Mutating a nanobody against an archaeal DUF86 protein

The target is a DUF86 domain-containing protein from Archaea. The site is a mostly helical surface that mixes hydrophobic side chains with charged ones, chiefly glutamates.

Target sequence: MKERDYASYIEDIIEHMNYSEEFIKCMTFEEFAKDKKTIFSVTKCIEIVGEATKHIPDSVREKYPEVPWREMAGIRDRLVHGYFKVNLEIIWMTVTQEFPELRPMIEKVLDDADI

Starting nanobody: QWQLVESGGGLVQAGGSLRLSCTASGFTISTRLMAWYRQTAGNEREWVAFITAGGDTGYAKSVKGRFTISRDNAKNTVYLQMNSLKPEDTAVYYCATKEPGRLLSYYDHWGQGTPVTVSS

The predicted pose of the binder on its target:
Amino acid sequence: MKERDYASYIEDIIEHMNYSEEFIKCMTFEEFAKDKKTIFSVTKCIEIVGEATKHIPDSVREKYPEVPWREMAGIRDRLVHGYFKVNLEIIWMTVTQEFPELRPMIEKVLDDADI
Amino acid sequence: QWQLVESGGGLVQAGGSLRLSCTASGFTISTRLMAWYRQTAGNEREWVAFITAGGDTGYAKSVKGRFTISRDNAKNTVYLQMNSLKPEDTAVYYCATKEPGRLLSYYDHWGQGTPVTVSS
């Protein structure tokens, strides 16, 4: 059976990485840290990335071992520090440093799924 | 074999200044995100500041305006200039990094720490 059903989850991952980057575009960390609406919106995007990743089959994950599937699926746990606290440094680094490197890897997975 | 070694900690009166250094050996810091954390007894490590390979910085709210992170890639060293110190800045200070290319991973290279005590 083809595993094309996962493609919509891959699309969701890419889309929400893109949204999170757009939401903080042209901000410094200090501006981001003061902007509660942006913090909430970006945090939600990252949580959606994690949730969508949980739907990716092991057979697909094994084809792309360079993608950090486990870390992506558990990404929400990285964001939380203590009771009700989000870790702004980790959110910021995830969106500004890590998503740009991850995106082309995820885009390749989507491109291959169209075959 | 890699190592991060912090130095420059000590005892200082409130309102004073200290400059911490973190020197790497066994790897270069030029392409790495570097960070400072601190820890008080019985608590988890608390993020203080970061500096990216490109020189972008960020600070925890509690230290913004008082602390400055910088890097000197030629000396393989990261600094934390701590001004206007308060008793609540008392902690063991750690520098940290993570392996480049390990996306979405935790910091996995830590120094042993340098204690800072700020007396009132």
């Amino acid at each position: 059976m083809k595993e094309r059903d996962y493609a919509s989850y891959i699309e969701d991952i890419i889309e929400h990485m893109n949204y999170s980057e757009e939401f903080i575009k042209c901000m410094t960390f200090e501006e981001f840290a003061k902007d509660k609406k942006t913090i909430f919106s970006v945090t939600k995007c990252i949580e959606i990335v994690g949730e969508a990743t949980k739907h990716i089959p092991d057979s697909v994950r094994e084809k792309y071992p360079e993608v950090p599937w486990r870390e992506m699926a558990g990404i929400r746990d990285r964001l939380v520090h203590g009771y009700f606290k989000v870790n702004l440094e980790i959110i910021w680094m995830t969106v500004t440093q890590e998503f740009p490197e991850l995106r082309p890897m995820i885009e390749k997975v989507l491109d291959d799924a169209d075959i | 074999q890699w190592q991060l070694v912090e130095s420059g900690g000590g005892l200082v009166q409130a309102g004073g200044s200290l400059r911490l250094s973190c020197t790497a050996s066994g790897f270069t810091i030029s392409t790495r995100l570097m960070a400072w954390y601190r820890q008080t007894a019985g608590n988890e490590r608390e993020w203080v500041a970061f500096i990216t390979a490109g020189g972008d910085t960020g600070y925890a709210k509690s230290v913004k305006g008082r602390f400055t992170i910088s890097r000197d890639n030629a000396k393989n060293t990261v600094y934390l200039q701590m001004n206007s110190l308060k008793p609540e800045d008392t902690a063991v200070y750690y520098c940290a990094t993570k392996e480049p290319g390990r996306l979405l991973s935790y910091y996995d290279h830590w120094g042993q720490g340098t204690p800072v005590t700020v007396s009132s």

Residues are numbered sequentially along each chain, without an antibody numbering scheme. At the start, the nanobody's CDR3 lies against target residues including Met72, Ile75, Arg78, Glu98 and Leu102, while CDR1, CDR2 and the framework cover target Phe29, Glu89, Trp92 and Met93. Every structure and every effect of a mutation described here is predicted by computation, not measured.

1. The CDR3 mutation p.Leu104Tyr lowers computed binding relative to the start. Leucine sits among target Glu71, Met72, Ile75 and Glu98, with its backbone hydrogen-bonded to Arg78 and Glu98. With tyrosine the nanobody cannot be placed reliably, perhaps because the ring is too bulky for this niche. The starting design remains the running best.

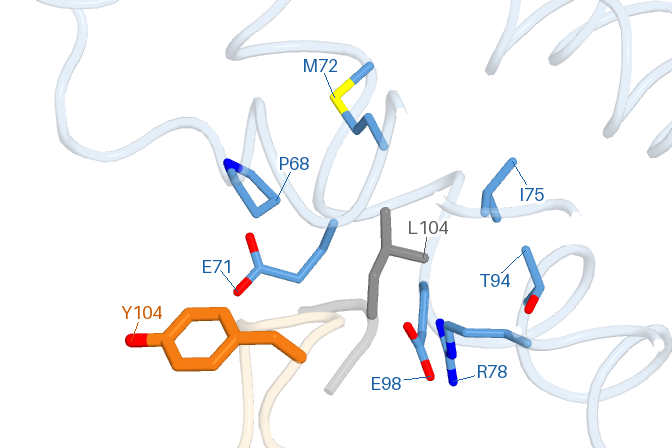
The mutation p.Leu104Tyr is overlaid on the earlier pose, with the old side chain gray, the new one orange and target residues, including Met72, Ile75 and Glu98, blue. These views use one predicted model apiece and draw its polar contacts as dashes; the discussion ignores those that don't recur across predictions.

2. In CDR1, p.Leu33Asp brings a large predicted loss. Leucine rests against target Met93, whereas the aspartate design has no dependable pose. A short, charged side chain probably pays to shed water beside methionine and gets little in return. Leu33 stays.

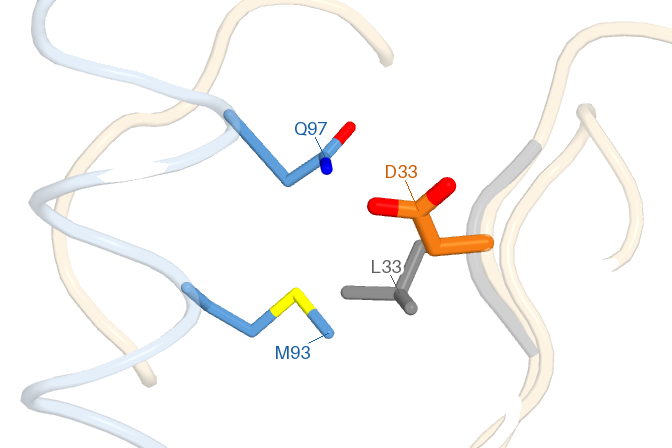
Target Met93 and Gln97 are shown with p.Leu33Asp, laid onto the earlier pose.

3. Combining p.Gly58Val in CDR2 with p.Tyr106Pro in CDR3 sends computed binding sharply down. Gly58 grazes target Phe29 and Glu30, and Tyr106 leans on target Arg78; their replacements' contacts are uncertain. Valine adds bulk, while proline removes a ring and constrains the backbone, so either could be responsible. Neither is kept.

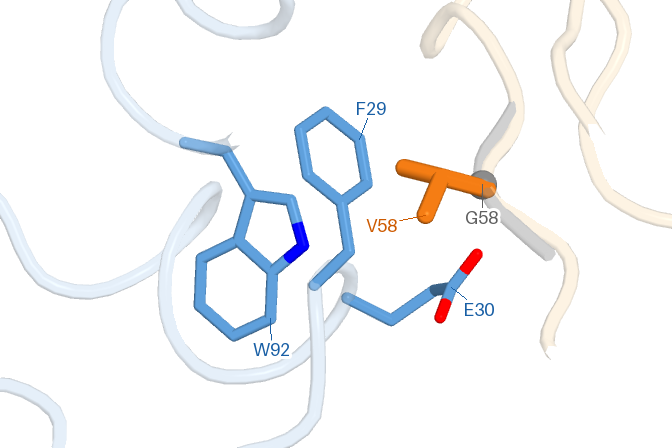
On the earlier pose, p.Gly58Val appears beside target Phe29, Glu30 and Trp92.

4. The pair p.Phe50Ile and p.Leu104Asp gives a large predicted loss and is dropped. Phe50 in CDR2 nestles against target Phe29, Glu89, Trp92 and Met93. No reliable complex emerges, plausibly because one mutation removes aromatic packing while the other puts a charge near target Met72 and Ile75.

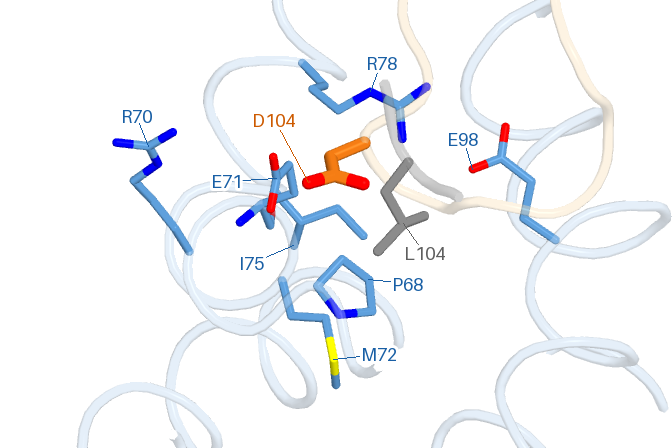
An overlay on the earlier pose shows p.Leu104Asp among target Glu71, Met72, Ile75 and Glu98.

5. With p.Leu103Tyr in CDR3, computed binding goes up. Tyrosine preserves leucine's packing against target Glu101, Leu102 and Met105 and adds a hydrogen bond to Glu101. It seems suited to this mixed patch, offering a ring to the hydrophobic side chains and a hydroxyl to the glutamate. This design becomes the running best.

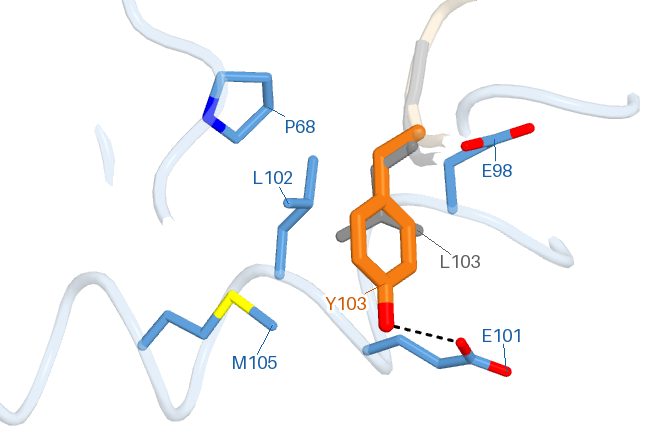
Target Glu101, Leu102 and Met105 are drawn around p.Leu103Tyr.

6. Computed binding goes down with p.Thr52Ser and p.Tyr103Asn. In CDR2, serine gives up threonine's faint contact with target Gln97. Asparagine only skims the patch that tyrosine covers and lacks the hydrogen bond to target Glu101, while nanobody Leu104 loses its packing on target Ile75. Shorter reach at position 103 is a likely cause, though the mutations are not separated. Both are discarded.

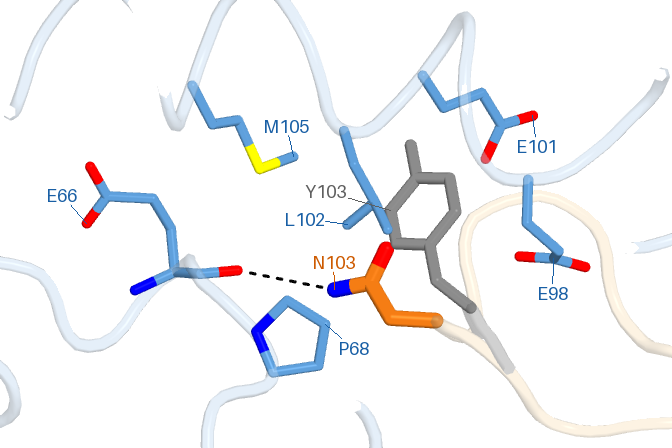
The mutation p.Tyr103Asn is shown with target Pro68, Glu101, Leu102 and Met105.

7. On its own, p.Gly58Ser causes a large predicted loss. Glycine merely brushes target Phe29, yet serine leaves the nanobody without a trustworthy placement. That light contact does not explain the result; there may be no room for a side chain, or the backbone may need glycine's flexibility. Gly58 stays.

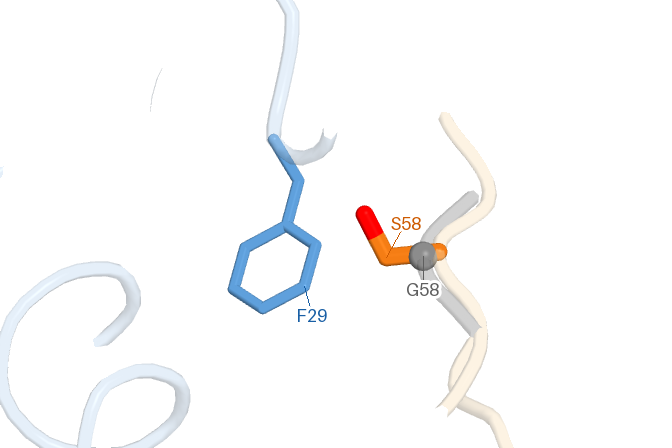
Target Phe29 appears beside p.Gly58Ser, superimposed on the earlier pose.

8. Together, p.Tyr59Leu in CDR2 and p.Leu104Glu reduce computed binding. The nanobody docks differently: Glu104 forms a salt bridge with target Lys36, and nanobody residue 59 trades a light touch on target Phe29 for a backbone hydrogen bond to Gln97. Glutamate is probably unwelcome in leucine's niche, which target Glu71 and Glu98 flank. The running best is unchanged.

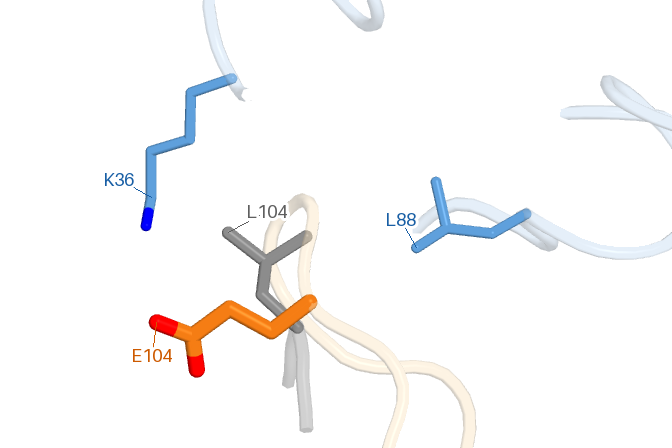
With the old binder laid onto the new pose, p.Leu104Glu is shown near target Lys36 and Leu88.

9. A large predicted loss follows p.Gly58Thr with p.Lys98Tyr, and both are rejected. Lys98 in CDR3 forms a salt bridge with target Glu98, although it also lies near the like-charged target Arg78. Tyrosine cannot supply that bridge, and the new pose is unresolved. Since replacing Gly58 alone can be so costly, the lysine's share is unknown.

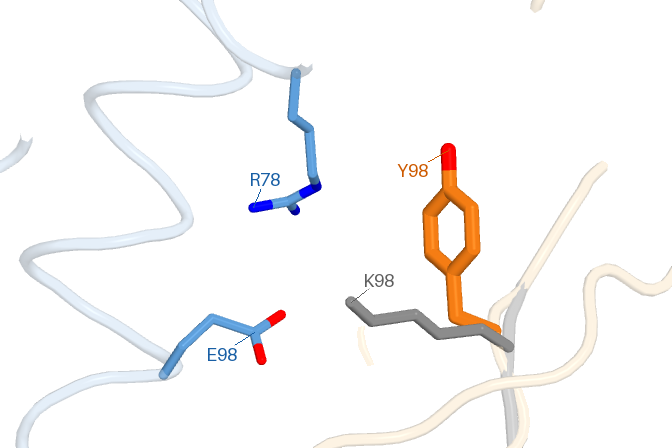
Target Arg78 and Glu98 accompany p.Lys98Tyr, overlaid on the earlier pose.

10. The pair p.Ala53Ser and p.Ser105Met yields a predicted gain. Position 53 in CDR2 makes no consistent target contact before or after. In CDR3, Ser105 hardly reaches target Arg78, whereas methionine lies against target Glu71. Nanobody Tyr103 gains packing on target Pro68 and Glu98, Leu104 gains target Thr94, and Lys98 is no longer close to target Arg78. The longer side chain may help seat the loop, but neither mutation is tested alone. Both join the running best.

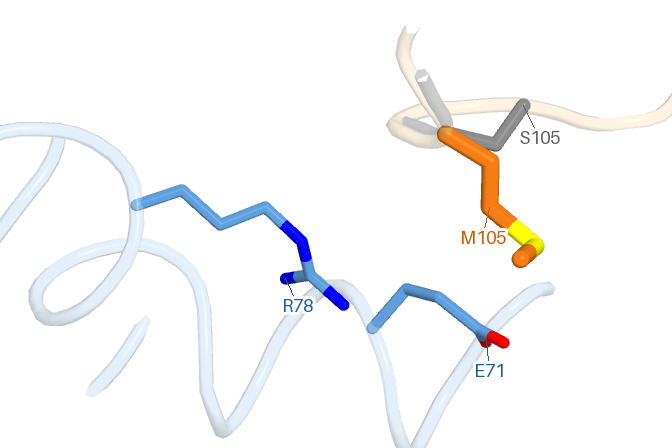
The mutation p.Ser105Met is drawn with target Glu71 and Arg78.

11. With p.Gly58Ser and p.Tyr103Leu, computed binding falls steeply, and no convincing pose is found. Leucine cannot make tyrosine's hydrogen bond to target Glu101. Designs 5 and 7 suggest that both mutations contribute, and neither is carried forward.

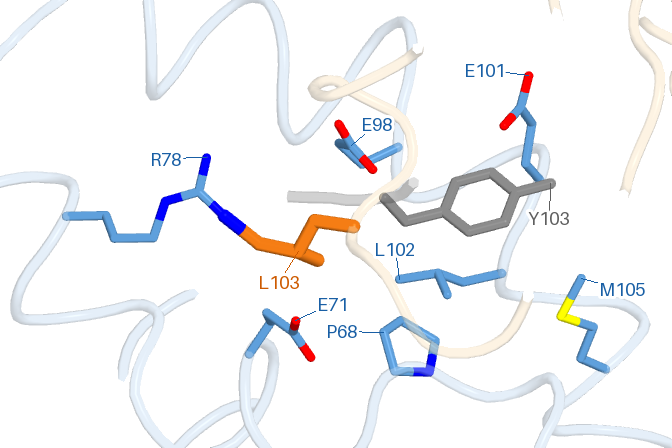
Target Pro68, Glu101, Leu102 and Met105 surround p.Tyr103Leu.

12. Pairing p.Tyr103Gly with p.Tyr106Trp produces a large predicted loss. In the running best, Tyr106 contacts target Ile90 and Met93 and hydrogen-bonds to Glu98. Tryptophan may fit there poorly, while glycine removes the ring that covers target Leu102 and Met105. The new complex is too uncertain to distinguish these explanations. Both tyrosines stay.

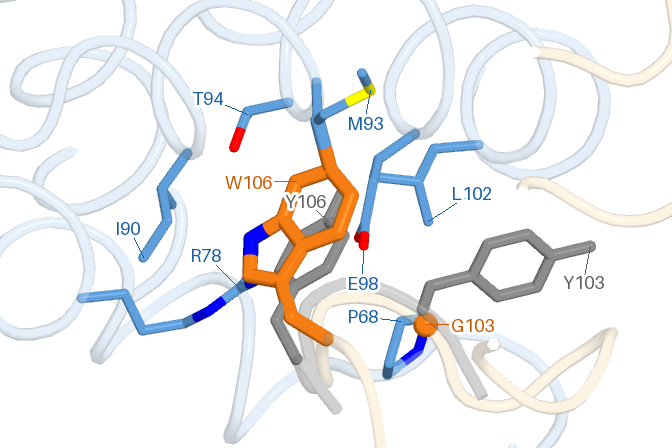
The mutations p.Tyr103Gly and p.Tyr106Trp appear with target Ile90, Met93, Glu98 and Leu102.

13. The mutation p.Leu33Gln takes computed binding down and is set aside. Glutamine still touches target Met93, but nanobody Tyr103 loses packing on target Pro68, as does Tyr106 on target Met93 and Glu98. Nanobody Tyr107 gains a hydrogen bond to target Glu89, apparently without compensating. As in design 2, a polar group seems a poorer partner for Met93.

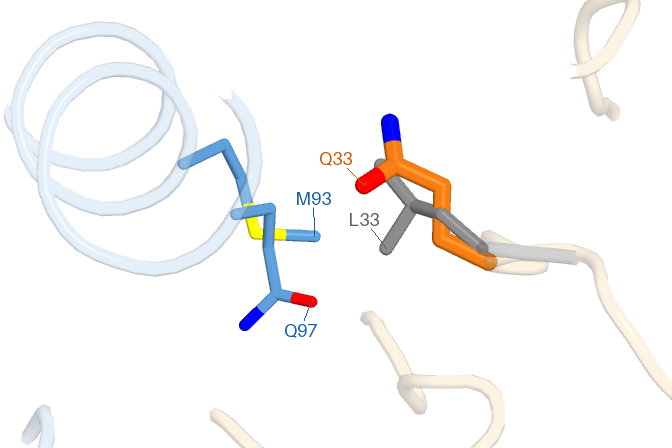
Target Met93 and Gln97 are drawn beside p.Leu33Gln.

14. Computed binding rises with p.Leu33Trp and p.Arg102His. Tryptophan spans target Met93 and Gln97, while position 102 in CDR3 has no lasting contact in either form. Nanobody Tyr37 and Tyr107 gain hydrogen bonds to target Glu89, although some packing is lost, including that of Phe50 on target Met93. A broad, largely nonpolar ring is a plausible source of the gain, but histidine could act indirectly. Both enter the running best.

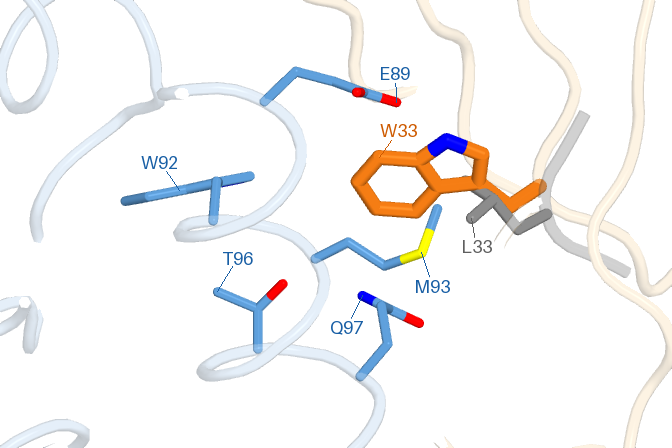
The mutation p.Leu33Trp is shown against target Trp92, Met93 and Gln97.

15. Introducing p.Phe50Met and p.Met105Ala results in a predicted loss. Met50 keeps target Phe29 and Trp92 but exchanges Glu89 for Met93, and Ala105 no longer reaches target Glu71. New packing by nanobody Trp33 and Thr52 comes with lost CDR3 packing on target Pro68, Ile90 and Glu98. Either the missing ring or the shortened side chain may matter, and neither mutation is retained.

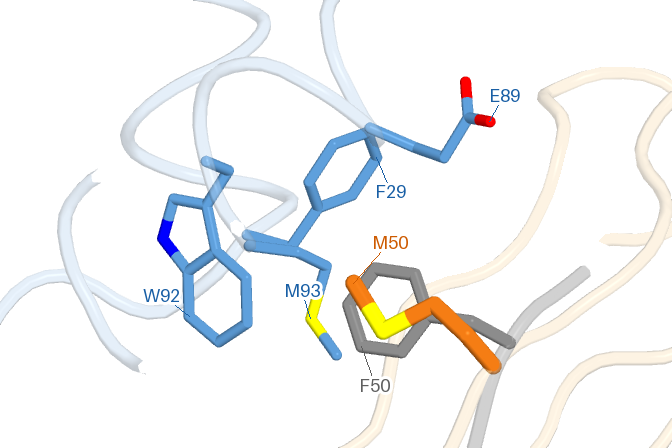
Target Phe29, Glu89, Trp92 and Met93 frame p.Phe50Met.

16. With p.Phe50Tyr and p.Met105Gln, computed binding goes far down. Tyr50 hydrogen-bonds to target Trp92 but stops packing on Glu89, while Gln105 still meets target Glu71. Nanobody Tyr106 loses target Ile90 and Met93. These shifts do not fully explain so large a loss; burying new polar groups may add to the cost. The running best stands.

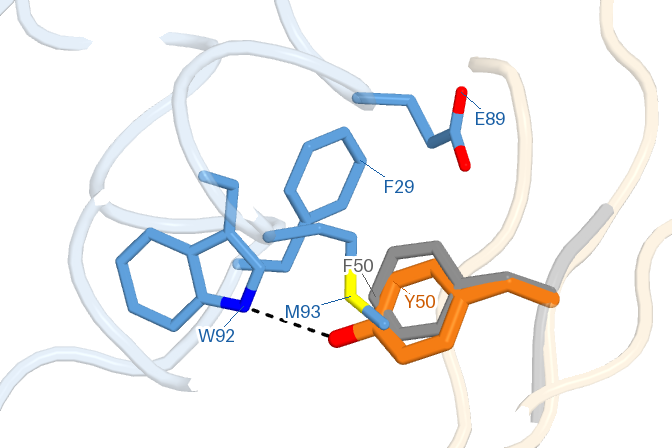
The mutation p.Phe50Tyr appears among target Phe29, Glu89, Trp92 and Met93.

17. The combination of p.Leu104Arg and p.Tyr106Trp lowers computed binding. Arginine only grazes target Glu71, forfeiting leucine's packing and backbone hydrogen bonds. Tryptophan keeps target Arg78 but loses Ile90, Met93 and tyrosine's current hydrogen bond to Thr94. Nanobody Met105 picks up target Ile75 and Glu98, perhaps partly filling the vacated niche. Neither mutation is kept.

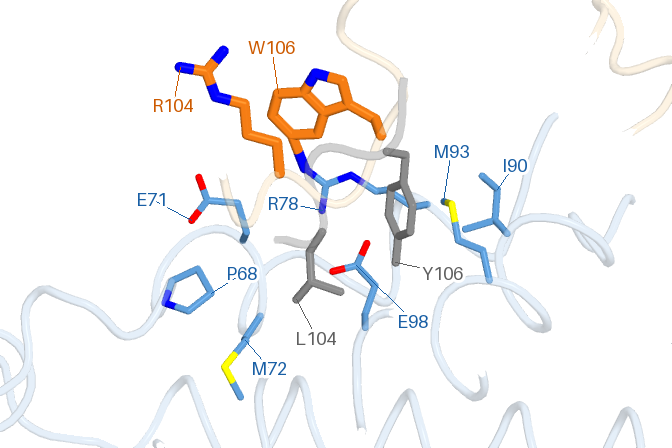
Target Glu71, Met72, Arg78, Ile90 and Met93 are shown with p.Leu104Arg and p.Tyr106Trp.

Design 14 is the best overall, with a confidently modelled interface and a large predicted gain over the start. It carries p.Leu33Trp, p.Ala53Ser, p.Arg102His, p.Leu103Tyr and p.Ser105Met.

Final nanobody: QWQLVESGGGLVQAGGSLRLSCTASGFTISTRWMAWYRQTAGNEREWVAFITSGGDTGYAKSVKGRFTISRDNAKNTVYLQMNSLKPEDTAVYYCATKEPGHYLMYYDHWGQGTPVTVSS

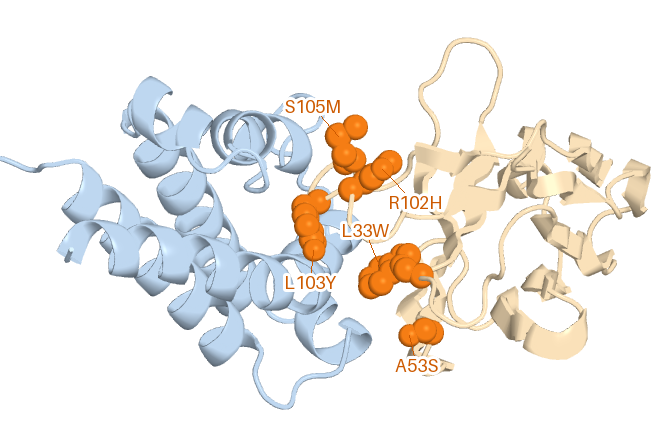
The whole final complex shows the target in pale blue, the nanobody in pale orange and the side chains that differ from the start as orange spheres.

Against this target, the predictions favor a CDR3 that combines hydrophobic packing with well-placed hydrogen bonds. They prefer leucine at nanobody position 104, against target Met72 and Ile75, and tyrosine at 103, covering target Leu102 and Met105 while bonding to Glu101. Nanobody Tyr106 against target Arg78, Ile90 and Met93, and nanobody Met105 against target Glu71, also appear favored, though only paired mutations support this.

Elsewhere, the best model has a large, mostly nonpolar residue at nanobody position 33 over target Met93, and Phe50 against target Phe29 and Trp92. Nanobody Lys64 and Lys98 form salt bridges with target Glu30 and Glu98, respectively, and nanobody Tyr37 and Tyr107 hydrogen-bond to target Glu89.

In the nanobody, the predictions argue against charge or a bulky ring at 104, aspartate or glutamine at 33, and probably small side chains at 103. They also favor leaving Gly58 alone, however little of the target it touches.